Reshaping a minibinder for a CheW-like protein from Jeotgalibaca

The starting design is a helical minibinder of 77 residues. It lies against its target, a CheW-like domain-containing protein from Jeotgalibaca, on a surface made mostly of strands. Every structure and binding outcome here is a computed prediction, not a measurement.

Target sequence: MEQFILFEANTQKIALPIQVVERIIEFDKGIAIPDTSDYLMGLHRYNDENLVLIDMNMRLFKTPIQATEDSKIIVVDWKDKKLGLAVDQVTTVQRFESNPNQKQSDENKTKYIVETFQLNDEIILHLDVEQLFQDEASNEIMIVLAK

Starting binder: MFEKFKEIAIKYLKKQGDNGYAEDLLKLAKIYIYTKENGGSKDDFIKNQDDLFQKYPDFAVLFNRIVLLYEEALKKQ

The two are predicted to dock like this:
Amino acid sequence: MEQFILFEANTQKIALPIQVVERIIEFDKGIAIPDTSDYLMGLHRYNDENLVLIDMNMRLFKTPIQATEDSKIIVVDWKDKKLGLAVDQVTTVQRFESNPNQKQSDENKTKYIVETFQLNDEIILHLDVEQLFQDEASNEIMIVLAK
Amino acid sequence: MFEKFKEIAIKYLKKQGDNGYAEDLLKLAKIYIYTKENGGSKDDFIKNQDDLFQKYPDFAVLFNRIVLLYEEALKKQ
């Protein structure tokens, strides 16, 4: 059984392994970054480093986050860097049995969905942050972090 | 063992800019270290904290990150 942080984006329940999460901080849209992908919400100064902020609603559902008092930023490890994931809310920590090898054989369309869990008749998506931002997305994020 | 954990925890909290969890974190850390010194498992310790971690996910994240750093430090010796 492993621990997961549960959050919501556009009403979808999503899980991240607690080991990849550094902190949960209050929402901040940051300083806008010109000429970048629509889900790169901004830059935020964090612990003497720049933190790229990702709009998870835009990334996953193509609709911008509408910030409320429940909105949070989840600071995660990514490629020896940090990313800030802007989300609609953080709900709880839960333990799940993680069996990624039991993932259904789908097309490679959603590689960043490792598996699904079920809690109280709701489907929860276990996401892999490194798979979510690879190739061109990784290069774009690295260029923004270099500035 | 607790002194090593405390050293790592204080360093990490200072880097994060101090938060209001330091006292509660160190109280829980004493229980964790005591459990470990008496042959208890990390998994059993975590199960006993389910209600606390479910209610305070930001505290759960912070505590588990510091446990991770502590255990990595033990491996390096």

On binder helix 4, V61 sits among target I5, I18 and the stretch from V21 to I24. Binder P57 rests on target V90 and T92, and binder A60 on target V93. Binder R65 hydrogen-bonds to the backbone of target Q19 and V21 and forms salt bridges with target E22 and D77. On binder helix 3, D50 pairs with target R95, and F53 leans on target V93. Binder helix 1 brings Y12 and Q16 to the area around target E22 and R23.

Each round alters the best design so far and is compared with it. Changes carry forward only when they improve the prediction.

Round 1. Does the V61W variant enhance predicted binding to the target?

Result: No, it greatly reduces it. Binder V61 fits among target I5, I18, V21 and I24, whereas with tryptophan the binder cannot be placed reliably. The large ring system is probably too bulky for this hydrophobic patch.

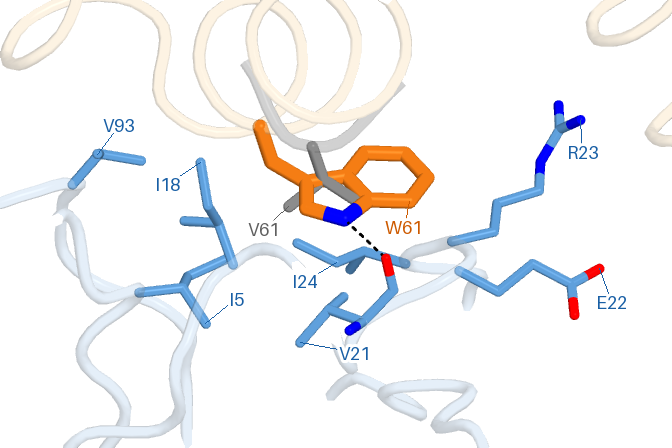
V61W near target I5, I18, V21 and I24, with the old side chain in gray, the new one in orange and target residues in blue. The close-ups each come from a single predicted structure, whose polar contacts are dashed; the text goes by what most predictions agree on, which may be fewer bonds.

Round 2. Is L68F a change you would regret ordering?

Result: Not really; predicted binding is about the same. Binder L68, on helix 4, only grazes target Q19, and phenylalanine finds no lasting contact. The ring seems to have little to reach at this edge of the site.

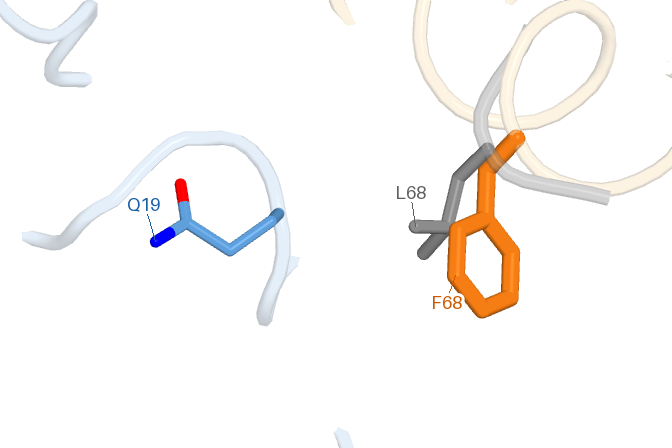
L68F beside target Q19.

Round 3. Is predicted binding worse or better with D50E + P57V + V61L?

Result: Neither; it is about the same. Binder E50 keeps the salt bridge to target R95, binder V57 rests on target T92 and V93, and binder L61 covers much the same patch as valine. Binder D43 gains a salt bridge to target R95, while binder Y12 and Q16 lose hydrogen bonds. The combination preserves charge and hydrophobic character, which may be why it is tolerated.

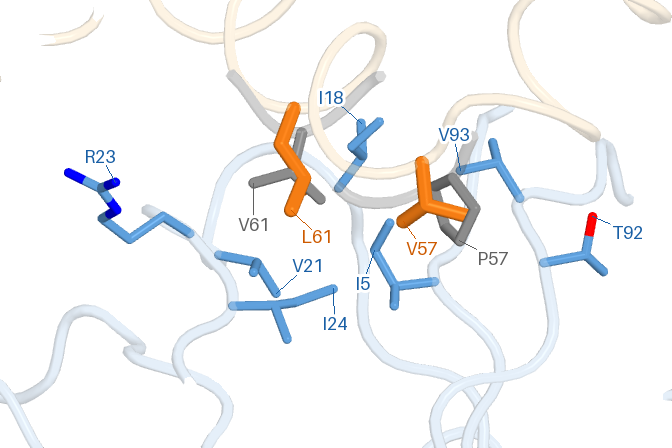
V61L and P57V with target I5, I18, V21, I24, T92 and V93.

Round 4. Is D50N a neutral change as far as predicted binding goes?

Result: No, it is detrimental. Binder N50 still touches and hydrogen-bonds to target R95, but an uncharged amide cannot form aspartate's salt bridge. Binder Y12 and R65 also lose polar links to target E22. Since glutamate is tolerated in round 3, the negative charge appears to matter here.

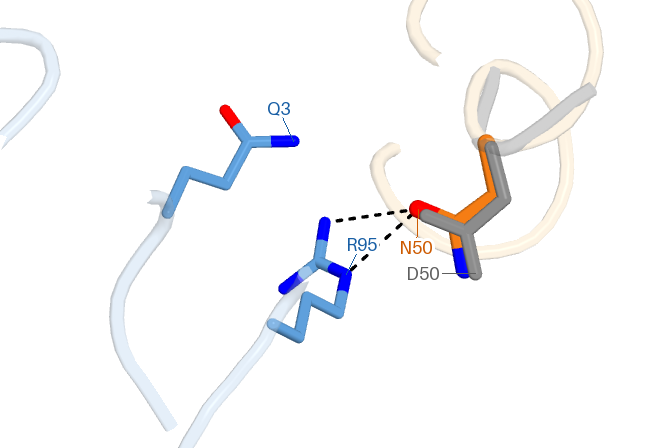
D50N with target Q3 and R95.

Round 5. Would you keep the K15R + K47Y + D58K variant or drop it?

Result: Either way; modelled binding hardly shifts, so the starting design stays. Binder R15 only brushes target N47, and binder Y47 lies against target R95, just as the lysines do. Binder K58 keeps the contact with target I24 and adds a salt bridge to target E26, while binder R65 loses its bridge to target E22. The gain and loss may cancel.

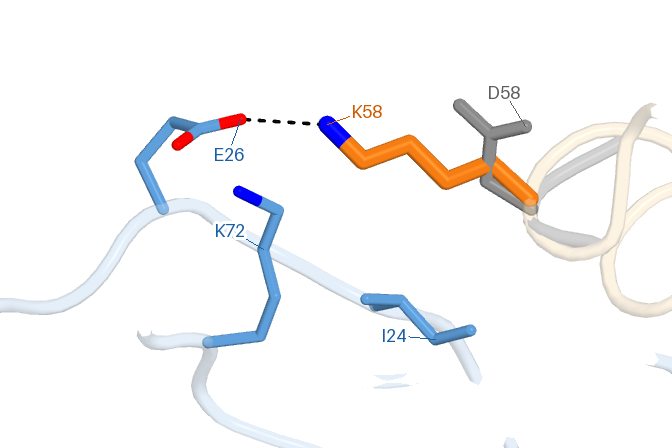
D58K with target I24, E26 and K72.

Round 6. Does Q54R + A60L + R65A enhance predicted binding?

Result: No, it reduces it sharply. Beforehand, binder Q54 has a backbone hydrogen bond with target T92, binder A60 sits on target V93, and binder R65 ties into the target's backbone and acidic side chains. The variant has no dependable placement. Removing the arginine's network or crowding position 60 could explain this, but no single change can be blamed.

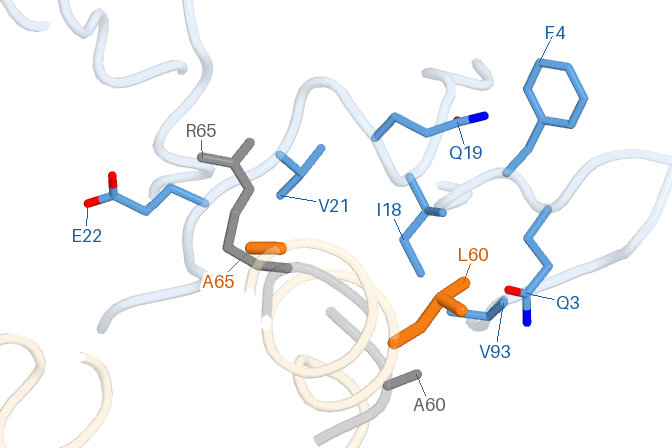
R65A and A60L, laid onto the earlier design's pose, with target I18, Q19, V21, E22 and V93.

Round 7. Would you regret ordering F53S?

Result: No, it improves predicted binding. On helix 3, binder S53 still touches target V93 and adds a hydrogen bond to target Q3. Binder Q49, a turn away, now hydrogen-bonds to target Q3 and R95, although binder Y12 and Q16 give up hydrogen bonds elsewhere. Swapping the ring for a small hydroxyl side chain plausibly lets this polar network form. F53S carries forward in the best design so far.

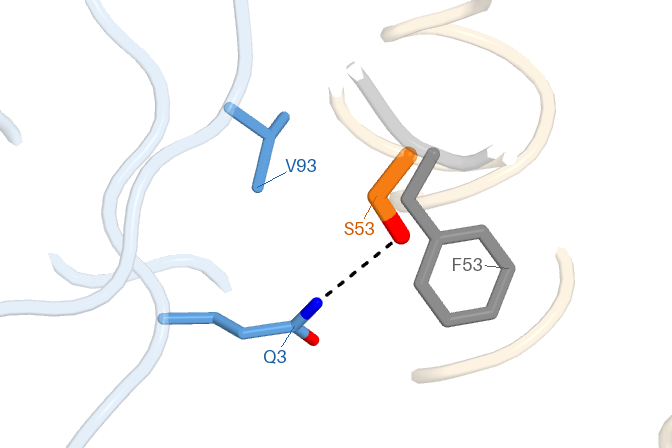
F53S with target Q3 and V93.

Round 8. Is modelled binding worse or better with L62F?

Result: Much worse. Binder L62, on helix 4, has no regular contact with the target. Phenylalanine reaches target R23, but binder S53 loses its hydrogen bond to target Q3, and binder Q49 and D50 fit less closely against target Q3 and R95. The ring may nudge the binder enough to loosen helix 3.

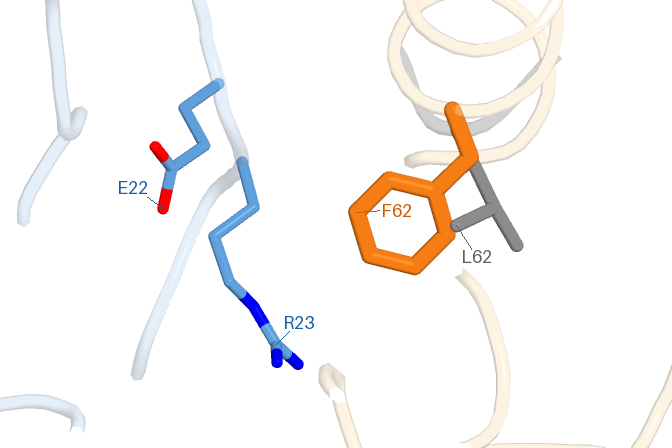
L62F with target E22 and R23.

Round 9. Is A60E neutral for predicted binding?

Result: No, it is highly detrimental. Binder A60 sets a methyl group against target V93, and with glutamate no convincing bound arrangement emerges. A longer, charged side chain probably suits this nonpolar contact poorly, since burying a charge is costly.

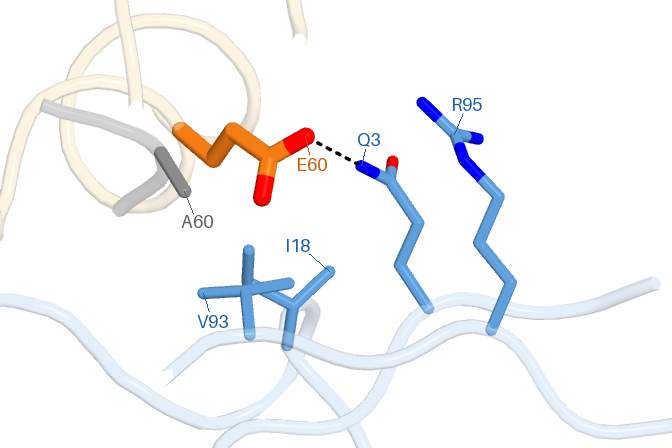
A60E with target Q3, I18, V93 and R95.

Round 10. Would you keep L68Y or drop it?

Result: Either way; expected binding is about the same, and leucine stays. Binder Y68 gives up leucine's glancing contact with target Q19 and finds no stable replacement. As in round 2, an aromatic ring seems to add nothing here.

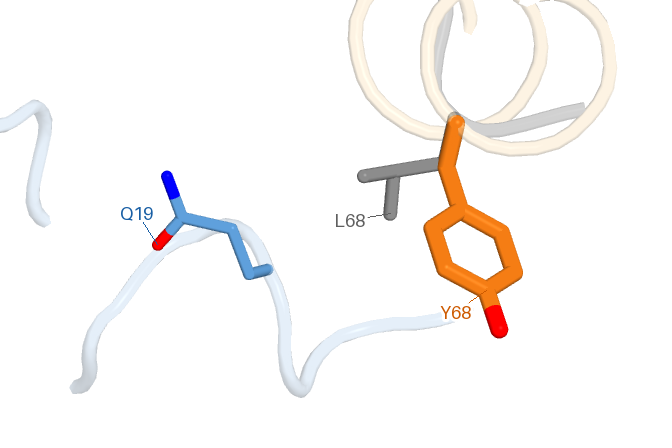
L68Y beside target Q19.

Round 11. Does Q16P enhance modelled binding?

Result: No, it greatly reduces it. Binder Q16, on helix 1, lies against target R23 and hydrogen-bonds to it, including through backbone. Proline holds no contact, and although binder Y12 takes up contacts with target R23, the bond from binder S53 to target Q3 disappears. Proline lacks a backbone NH and constrains the chain, so it may distort this part of the helix.

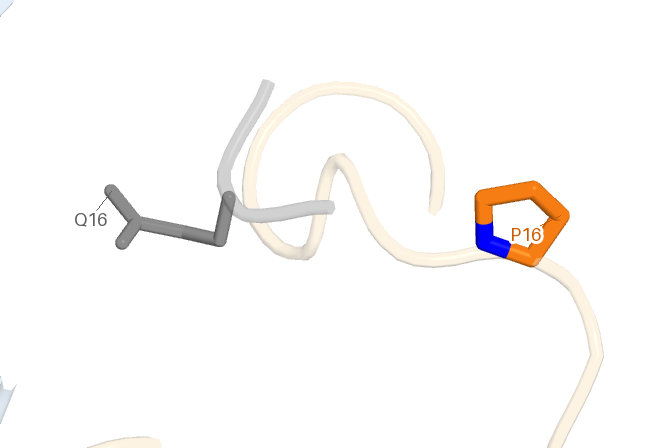
Q16P, with the old binder laid onto the new pose and no target residue close enough to draw.

Round 12. Is P57L a change you would regret ordering?

Result: Probably; predicted binding gets far worse. Binder L57 keeps proline's contacts with target V90 and T92 and also reaches target I24. Meanwhile binder V61 loses target I24, and binder Q54 loses its backbone hydrogen bond with target T92. Valine is tolerated here in round 3's combination, so leucine's longer reach is a likelier cause than the loss of proline itself.

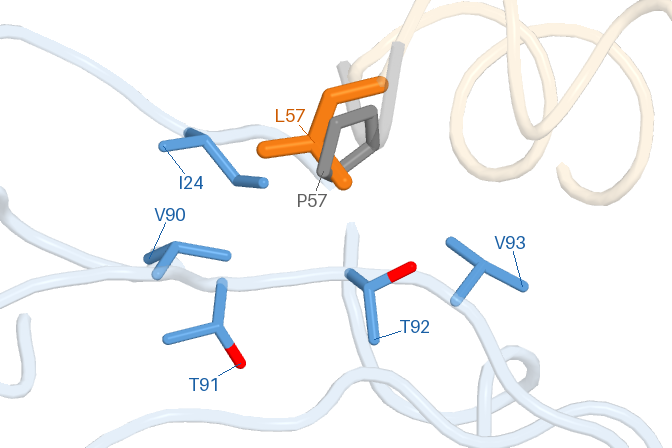
P57L with target I24 and V90 to V93.

Round 13. Is predicted binding worse or better with Q16M + K42E + L62F?

Result: Far worse. Binder M16 lies along target E22 and R23, keeping the backbone hydrogen bond to R23, and binder position 42 makes no lasting contact before or after. Binder F62 again meets target R23, with the same helix 3 losses as in round 8. That makes L62F the main suspect, since it is damaging alone.

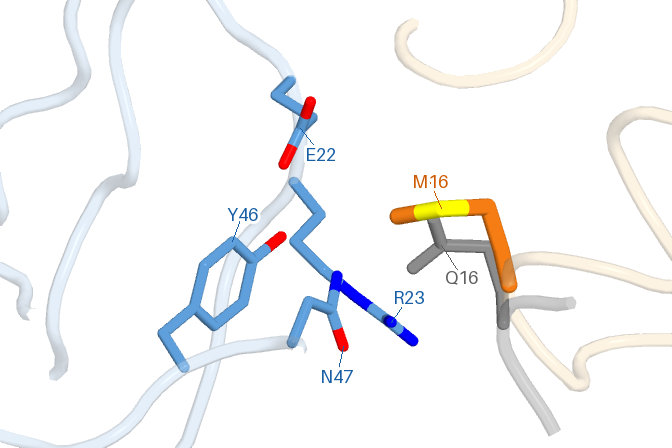
Q16M with target E22, R23, Y46 and N47.

Round 14. Is D18A + Q49N + A60V neutral for computed binding?

Result: No, it is detrimental. Binder A18, in a loop, gains only a faint contact with target R23, and binder V60 stays on target V93. The shorter binder N49 loses glutamine's hydrogen bonds to target Q3 and R95, and binder S53 also lets go of target Q3. The broken network is a plausible cause, though extra bulk at position 60 may contribute.

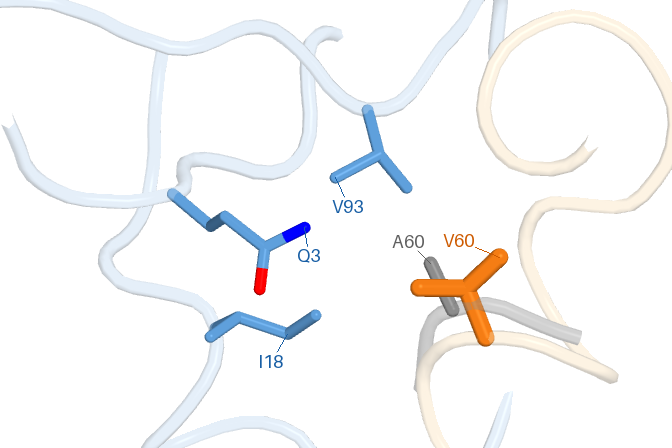
A60V with target Q3, I18 and V93.

Round 15. Would you keep Q16M + L68M + L69K or drop it?

Result: Keep it; predicted binding improves. Binder M16 gives up glutamine's side-chain hydrogen bond to target R23 but keeps the backbone one and rests along target E22 and R23, whose carbon stems can suit methionine. Binder M68 only skims target Q19, like leucine, and binder position 69 still has no settled contact. Binder V61 trades target I18 for I5. The contacts do not reveal which change earns the gain, and all three carry forward.

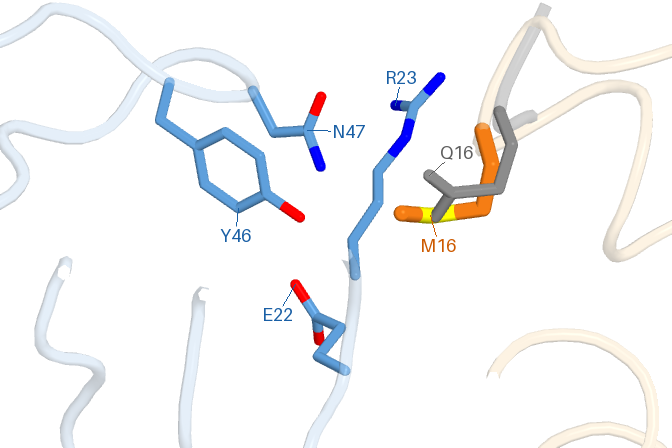
Q16M alongside target E22, R23, Y46 and N47.

Round 16. Does A29G enhance predicted binding?

Result: No, it reduces it. Binder position 29, on helix 2, holds no target contact as either residue, so contacts do not explain the drop. Glycine favors helices less than alanine and may loosen the fold.

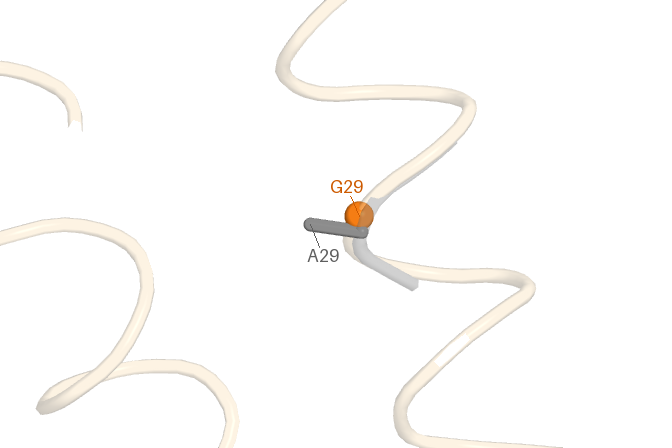
A29G, with no target residue close enough to draw.

The best design overall comes from round 15. It carries Q16M + F53S + L68M + L69K and is predicted to bind better than the start, with a confidently modelled interface.

Final binder: MFEKFKEIAIKYLKKMGDNGYAEDLLKLAKIYIYTKENGGSKDDFIKNQDDLSQKYPDFAVLFNRIVMKYEEALKKQ

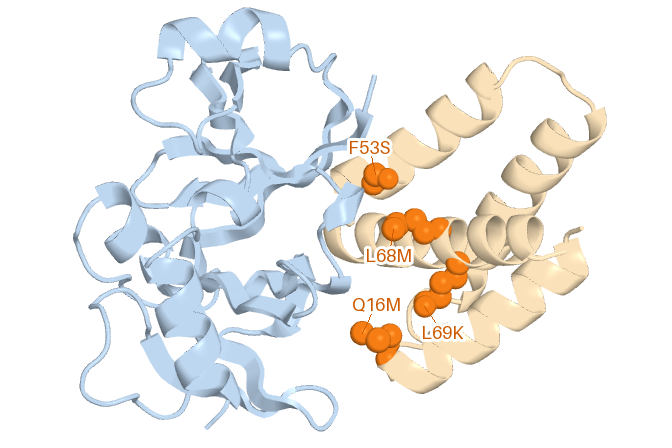
The whole final complex, with the target in pale blue, the binder in pale orange and side chains that differ from the start as orange spheres.

Against this target, the predictions favor compact nonpolar side chains on binder helix 4: P57 on target V90 and T92, A60 on target V93, and V61 among target I5, V21 and I24. Valine at 57 with leucine at 61 is tolerated in combination. Binder R65 links this helix to the target's backbone and D77, though its contribution is never tested alone.

On binder helix 3, they favor an acid at 50 for target R95, glutamine at 49 to reach target Q3 and R95, and a small polar serine at 53 for target Q3. Binder position 16 suits glutamine or methionine, both of which keep the backbone bond with target R23.

The predictions argue against tryptophan at binder position 61, leucine at 57, glutamate and perhaps any added bulk at 60, phenylalanine at 62, and removing the charge at 50. They also disfavor helix-weakening residues, proline at 16 and glycine at 29, while aromatic rings at 68 offer no expected gain.